Editing a nanobody against protein hir1

The target was protein hir1 from Mirini, or possibly one domain of it. Its binding site was mostly helical, with hydrophobic side chains set among charged ones.

Target sequence: MKALTVLLCLAGAVATVNTSSLSSVMASPTESEDPELTEQWSQHKDAIMLRLEENDADLKRQYQEQLEKVKSSSGIEKESAQKKADALKLEIQKSELVISRLKNV

Starting nanobody, 118 residues: EVQLVESGGGLVQPGGSLTLSCAASGFTVSDYIMAWYRQAPGKKRELVAGIFRNVRPDYMDSVKGRFTISRDNAKNSVYLQMNSLRAEDTAVYYCAADDGTGEVPEYWGQGTLVTVSS

Modelled complex:
């Protein structure tokens, strides 16, 4: 039915391994019995969240800067600033969806 | 079907370099938190480096300045460039992935062995 391609690494002679009859038994490491693994992952996700929030704030700053350029310019400069503002608005929406998803876990 | 396939491990002398690759299928790497872990014989598995979207990558202290994690979205792949290798870097290296909901990464590769020896 489903086939899992498994890379097997042996004694420094690493080879890319394709499909095998044992691929369906690939198990995750024992997550619930390794509190250090859980803690490392939690700390990594916390760092990611902080950086996402910093990125989001920077996108909002850039967006406001482009809105001010739209107000203070004309012609090609105004059109360019509006296009940048529109793109930034979409990036902010994507950014906030990711942040909301991670916060609700 | 989700698969993570590592490659690039091998035997290298101290001070040498290796590039590990992780080819992913069944999901888009830019949508997932991607990481490299390693496990030396007799030791616990430890997080080496992580990458997510456009945020600054994360590294364990002992590899900062020597290892670089990167992502190629067109190839749906993640890499670990390892420079200035030391004996203590000898381990099986695992590619790992999670969408952010797991207490630990949900998906793991089978690992690639890196041996640093004279």
């Amino acid at each position: 039915m489903k086939a899992l391609t498994v890379l097997l690494c042996l004694a420094g002679a690493v080879a890319t391994v394709n499909t095998s009859s044992l691929s369906s038994v690939m198990a995750s490491p024992t997550e619930s019995e390794d509190p250090e693994l859980t803690e490392q992952w939690s700390q990594h996700k916390d760092a990611i969240m902080l950086r996402l929030e910093e990125n989001d704030a920077d996108l909002k700053r850039q967006y406001q800067e482009q809105l001010e350029k739209v107000k203070s310019s004309s012609g090609i400069e105004k059109e360019s600033a509006q296009k940048k503002a529109d793109a930034l608005k979409l990036e902010i929406q994507k950014s906030e969806l990711v942040i909301s998803r991670l916060k609700n876990v | 079907e989700v698969q993570l396939v590592e490659s690039g491990g091998g035997l290298v002398q101290p001070g040498g370099s290796l590039t590990l690759s992780c080819a992913a299928s069944g999901f888009t790497v830019s949508d997932y938190i991607m990481a490299w872990y390693r496990q030396a014989p007799g030791k616990k598995r430890e997080l080496v480096a992580g990458i997510f979207r456009n945020v600054r990558p994360d590294y364990m202290d002992s590899v900062k300045g020597r290892f670089t994690i990167s992502r190629d979205n067109a190839k749906n792949s993640v890499y670990l460039q390892m420079n200035s290798l030391r004996a203590e870097d000898t381990a099986v290296y695992y590619c790992a992935a999670d969408d952010g909901t797991g207490e630990v990464p949900e998906y793991w590769g089978q690992g690639t062995l890196v041996t640093v020896s004279s």

All structures and binding effects here were computed predictions, not measurements. Numbering is sequential along each chain and follows no antibody scheme.

At the start, the binder's CDR2 lay against target His44, Ile48, Arg51 and Leu52, while CDR3 and nearby framework residues covered target Leu37 and Trp41. Each mutant was made from, and compared with, the incumbent, the best design so far.

(1) The predicted effect of G50D was neither stronger nor weaker binding. In CDR2, Gly50 had only grazed target His44, whereas aspartate rested against it and formed a salt bridge with target Arg51. However, the binder moved, and its Leu47 lost a backbone hydrogen bond to target Gln40. Gains and losses may have cancelled, and the starting design remained the incumbent.

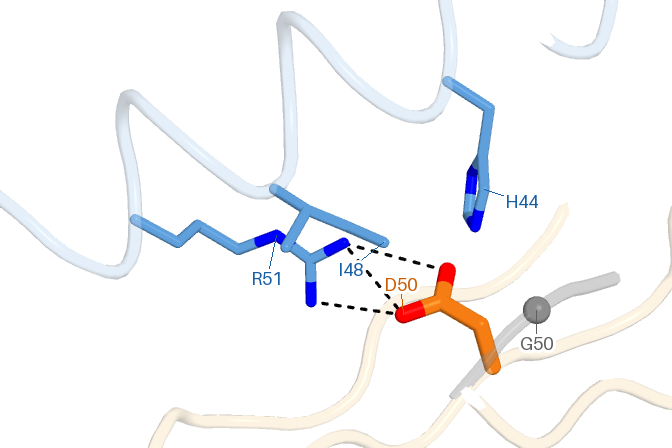
G50D beside target His44, Ile48 and Arg51, with the old residue gray, the new one orange and the target's residues blue, as in all close-ups. Dashes in these pictures mark polar contacts in a single prediction; the description keeps to bonds found in a majority of the models.

(2) Consider D98M, for which predicted affinity fell far below the incumbent's. Asp98 in CDR3 had leaned on target Trp41. With methionine, the binder could not be placed reliably, so there were no new contacts to explain the loss. Asp98 stayed.

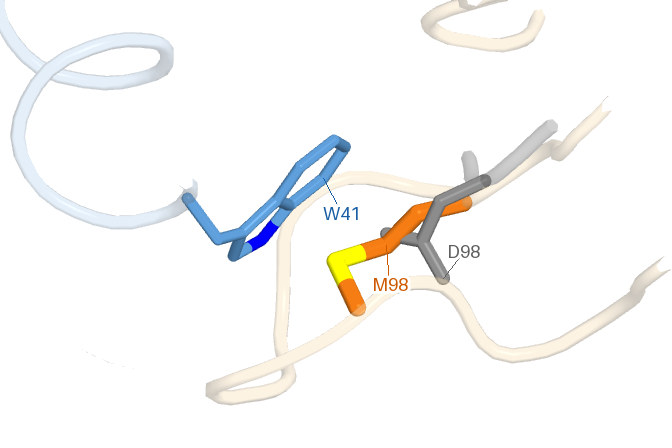
D98M shown with target Trp41.

(3) G100Q was flagged as making little difference to predicted affinity. This CDR3 position kept its backbone hydrogen bond to target Lys45, and the glutamine reached target Arg101 and Leu102, while binder Ile33 slipped off target Lys45. There was evidently room for a side chain but no net benefit, and the edit was dropped.

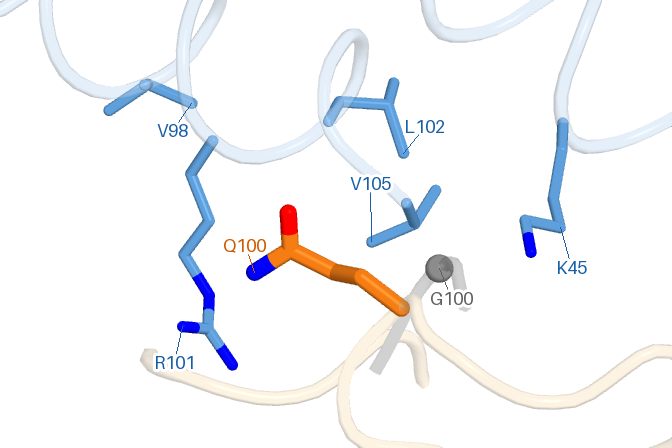
G100Q among target Lys45, Val98, Arg101, Leu102 and Val105.

(4) My reading of the prediction was that V104L left binding about unchanged. Val104 in CDR3 had touched target Leu37 and Thr38; leucine kept the first and exchanged the second for target Ser32. Binder Trp108 meanwhile lost target Leu37. The longer aliphatic chain seemed merely to redistribute the packing, so valine stayed.

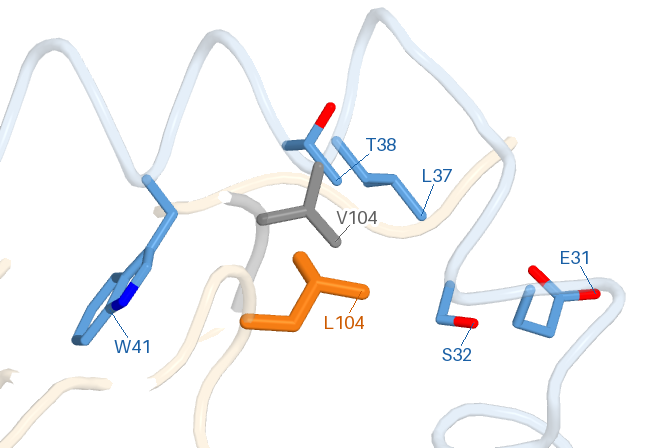
V104L near target Glu31, Ser32, Leu37, Thr38 and Trp41.

(5) The expected effect of V55F was weaker binding. Val55 in CDR2 had sat against target Arg51 and Leu52. Phenylalanine kept both and added target Asn55, but binder Arg53 came away from target Val98. Accommodating the ring may have displaced the loop, and the edit was discarded.

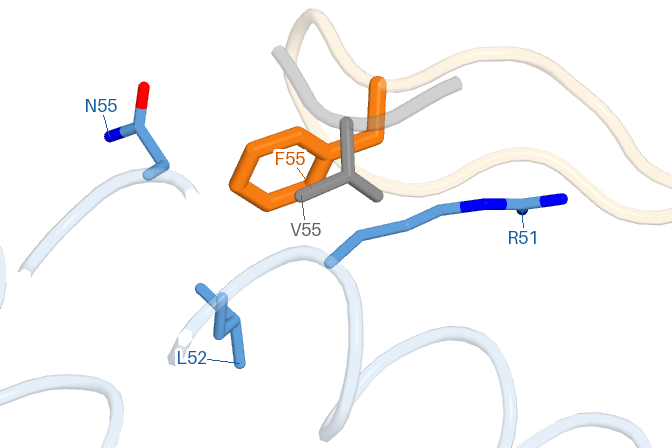
V55F with target Arg51, Leu52 and Asn55.

(6) Take G50T, which lowered computed affinity relative to the incumbent. Where glycine had hardly reached target His44, threonine pressed against it and made a hydrogen bond. The binder resettled, however, and its Gly102 lost the backbone hydrogen bond to target Trp41. A branched side chain here may have disturbed the seating of CDR3, so Gly50 was retained.

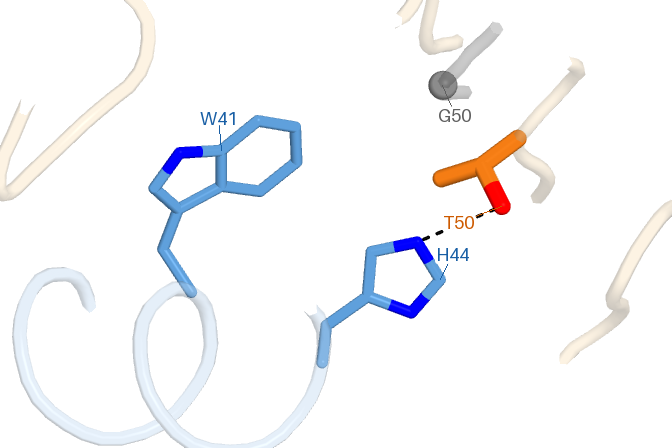
G50T next to target Trp41 and His44.

(7) D58L was flagged as a predicted affinity gain. Asp58 in CDR2 had made a hydrogen bond to target His44 and a salt bridge to target Arg51. Leucine gave up those bonds and nestled among target His44, Ala47, Ile48 and Arg51. In the adjusted pose, binder Arg45 gained a backbone hydrogen bond to target Gln40, and binder Arg56 paired with target Glu54. This helix face apparently preferred nonpolar cover to a carboxylate, which is costly to strip of water. The mutant became the incumbent.

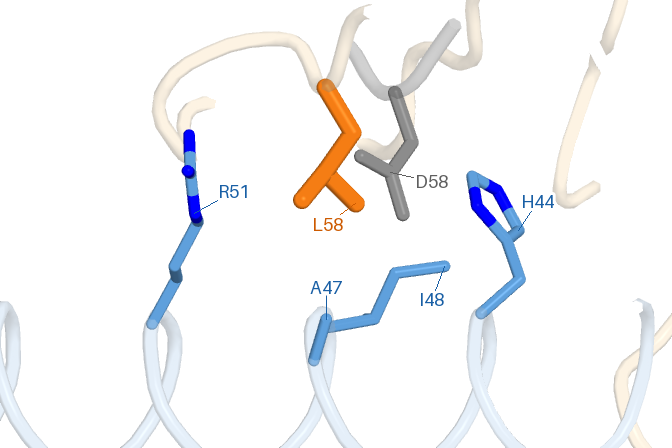
D58L among target His44, Ala47, Ile48 and Arg51.

(8) The predicted effect of D98N with V104F, both in CDR3, was weaker binding. Asparagine met target Trp41 as aspartate had, but phenylalanine left valine's partners, target Leu37 and Thr38, for target Ser28 and Pro29. Binder Trp108 also lost target Pro29. Leaving the helix may have hurt, though neither edit was tested alone. Both were dropped.

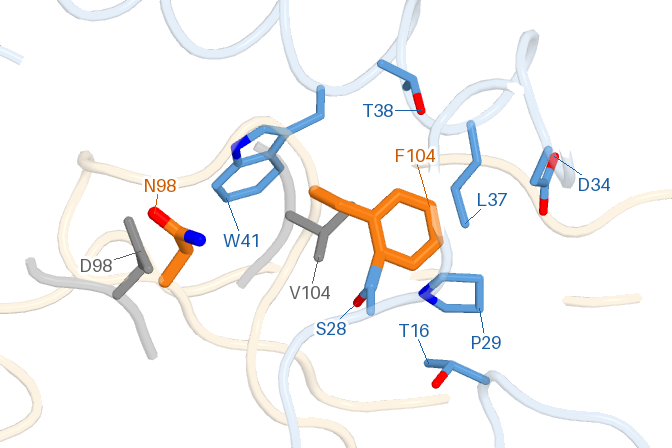
D98N and V104F with target residues including Ser28, Pro29, Leu37, Thr38 and Trp41.

(9) Consider G102D, which neither raised nor lowered predicted affinity appreciably. Like glycine, aspartate at this CDR3 position made backbone hydrogen bonds to target Trp41 and Lys45, although binder Lys44 lost its salt bridge to target Glu36. The position seemed to work through its main chain, and the new carboxylate found no partner. The incumbent stood.

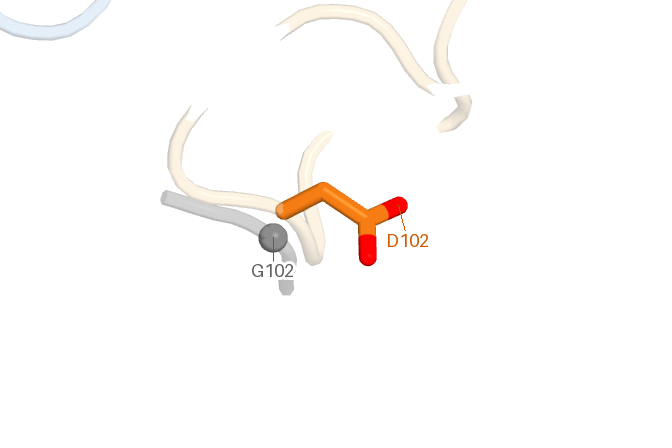
G102D, with no target residue near enough to be drawn.

(10) On my reading, G102S with V104Y strengthened predicted binding. Serine preserved the backbone bonds to target Trp41 and Lys45. Tyrosine gave up target Thr38 but held Leu37 and extended to the target's loop, lying against Glu31 and Ser32 and hydrogen bonding to Glu31. The framework lost some contacts but gained salt bridges, from binder Lys44 to target Asp34 and from binder Arg45 to target Glu31. This mutant alone could not apportion the credit, and both edits were carried forward.

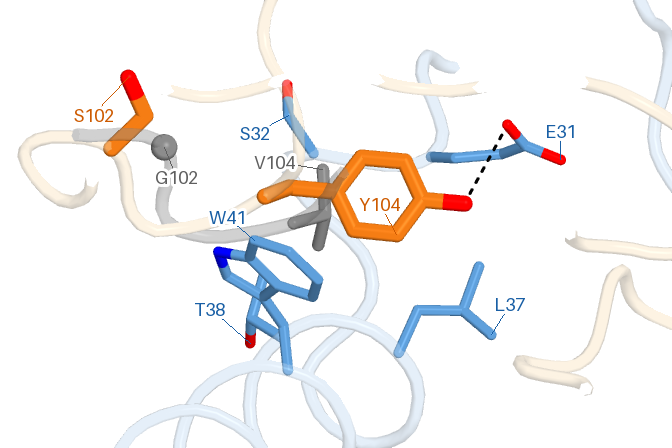
G102S and V104Y near target Glu31, Ser32, Leu37, Thr38 and Trp41.

(11) The expected effect of the reversion Y104V was weaker binding. Valine touched target Glu31, Leu37 and Thr38 but could not supply tyrosine's hydrogen bond, and the newly gained framework salt bridges disappeared. Because binder Ser102 remained, this comparison isolated a contribution from tyrosine, plausibly through its reach and the pose it supported. Tyr104 stayed.

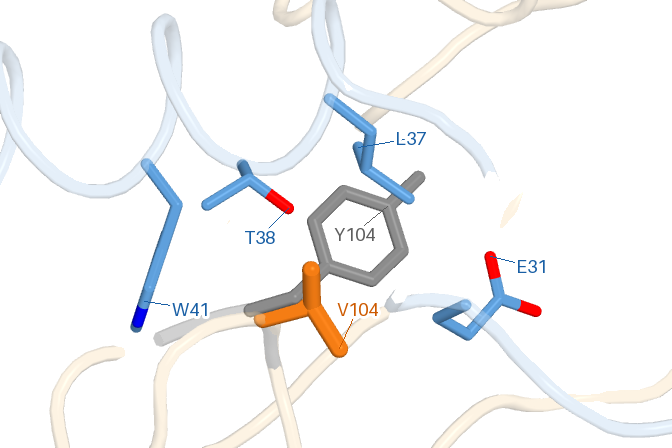
Y104V, with the old binder laid onto the new pose, beside target Glu31, Leu37, Thr38 and Trp41.

(12) Take Y104K, which lowered modelled affinity relative to the incumbent. Lysine kept target Leu37 and hydrogen bonded to the backbone of target Ser32, yet lost target Glu31 despite their opposite charges. A flexible chain seemed a poor substitute for the broad phenol ring, and the edit was set aside.

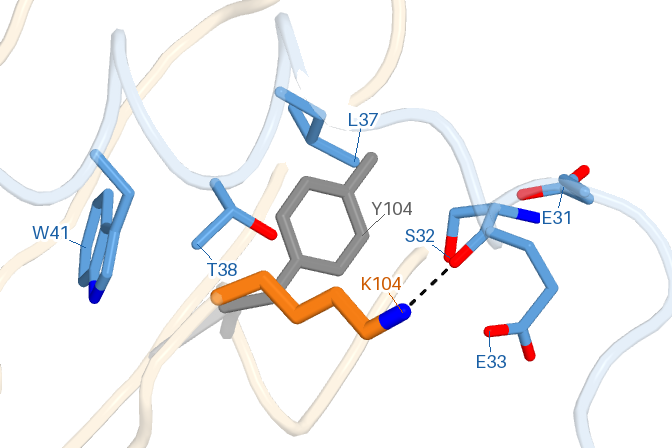
Y104K with target residues including Glu31, Ser32, Glu33 and Leu37.

(13) F52V was flagged as a gain in computed affinity. Phe52 in CDR2 had contacted target Ile48, Leu52, Val98 and Leu102, and valine kept all but the last. As the binder resettled, its Arg53 reached target Leu52, and Asp31 in CDR1 gained a salt bridge to target Lys94 and a backbone hydrogen bond to target Arg101. The smaller hydrophobe probably let neighbouring residues approach the helices. This mutant became the incumbent.

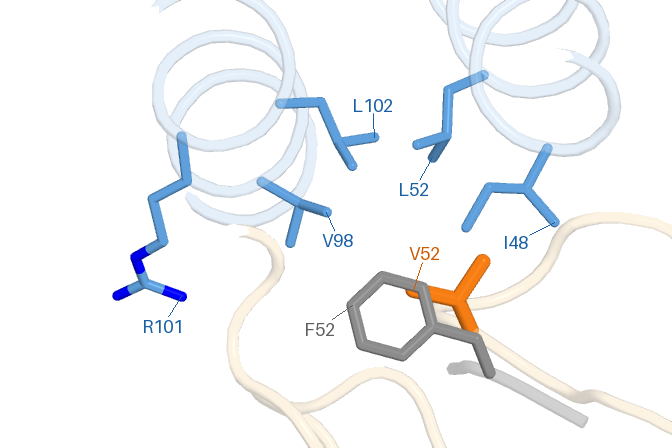
F52V among target Ile48, Leu52, Val98, Arg101 and Leu102.

(14) My reading of the prediction was that S102V with P105A weakened binding greatly. In CDR3, valine lost serine's backbone bonds to target Trp41 and Lys45 and only brushed target Val105. Alanine still met target Trp41, as proline had, but binder Ile33 no longer did. A branched side chain, the loss of proline's rigidity, or both could have reshaped the loop. Neither edit was kept.

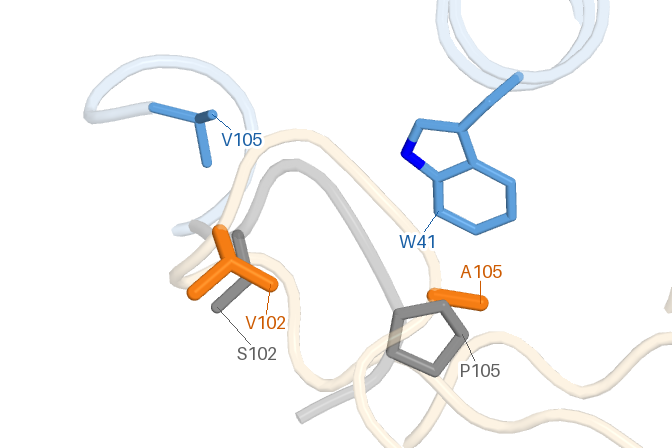
S102V and P105A beside target Trp41 and Val105.

(15) The modelled effect of G50A was weaker binding. Glycine's glancing contact with target His44 became an equally faint one with target Ile48, while binder Val52 and Leu58 both lost their hold on that isoleucine. Even a methyl seemed to disturb the surrounding packing, a cost that aspartate's salt bridge may have offset earlier. Gly50 stayed.

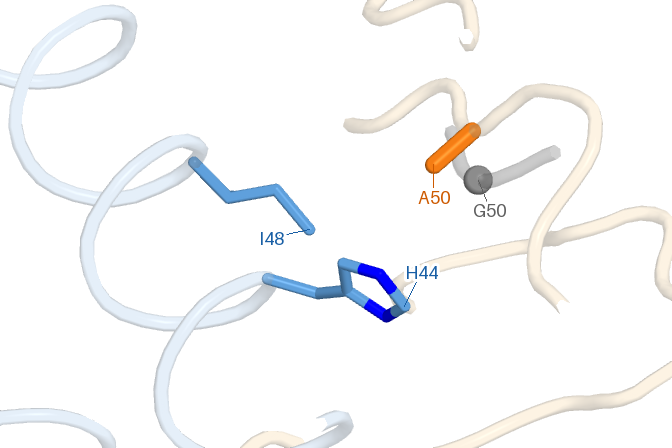
G50A near target His44 and Ile48.

(16) Consider S102R with Y104D, which together lowered predicted affinity. Arginine maintained the backbone bonds to target Trp41 and Lys45. Aspartate kept target Leu37 and hydrogen bonded to target Thr38, but abandoned the target's Glu31 and Ser32. Losing tyrosine would fit the earlier results, although a cost from arginine could not be excluded. The incumbent was retained.

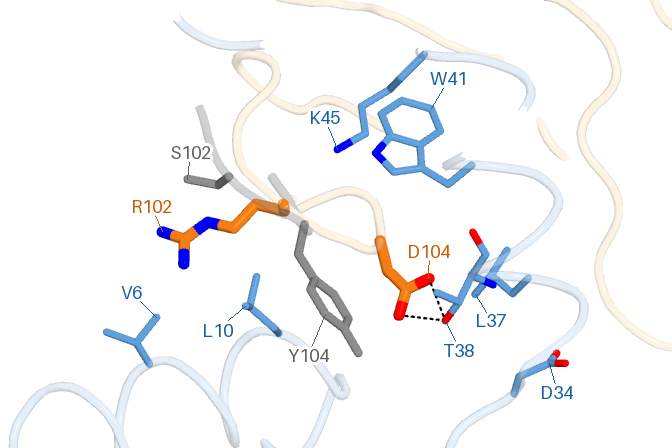
S102R and Y104D with target residues including Asp34, Leu37, Thr38, Trp41 and Lys45.

The best design overall was mutant 13, carrying F52V, D58L, G102S and V104Y. It was predicted to bind far better than the starting nanobody, and its interface was modelled with confidence.

Final sequence: EVQLVESGGGLVQPGGSLTLSCAASGFTVSDYIMAWYRQAPGKKRELVAGIVRNVRPLYMDSVKGRFTISRDNAKNSVYLQMNSLRAEDTAVYYCAADDGTSEYPEYWGQGTLVTVSS

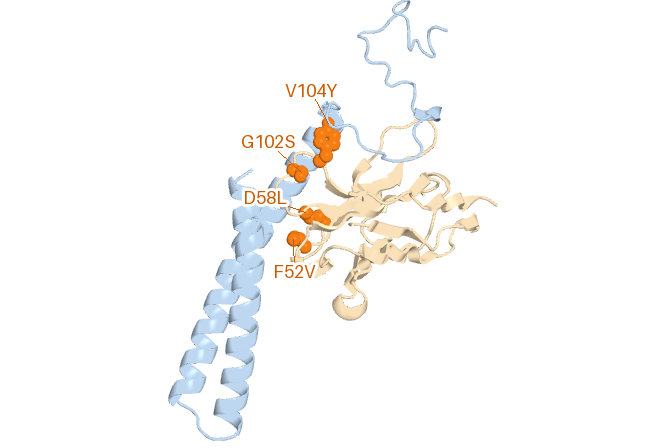
The whole final complex, with the target pale blue, the binder pale orange and the side chains that differ from the start as orange spheres.

Against this target, the predictions favored modest hydrophobic side chains in CDR2: leucine at binder position 58 over target His44, Ala47, Ile48 and Arg51, valine at 52 against target Ile48, Leu52 and Val98, and valine at 55. Phenylalanine fared worse at both 52 and 55, and nothing tried at 50 improved on glycine. Salt bridges bordered this patch in the final model, joining binder Asp31 to target Lys94 and binder Arg53 to target Glu91, though neither position was edited.

In CDR3, the predictions favored tyrosine at 104, spanning target Leu37 and the loop at Glu31 and Ser32. Its hydrogen bond was absent from the final model, so its reach may have mattered more. They also favored keeping binder Asp98 and Pro105 against target Trp41, with a residue at 102, such as serine, that preserved the backbone bonds to target Trp41 and Lys45. The changes most worth avoiding were methionine at 98 and the pairing of valine at 102 with alanine at 105. Throughout, an added contact was a poor guide to predicted affinity unless its effect on the rest of the interface was weighed too.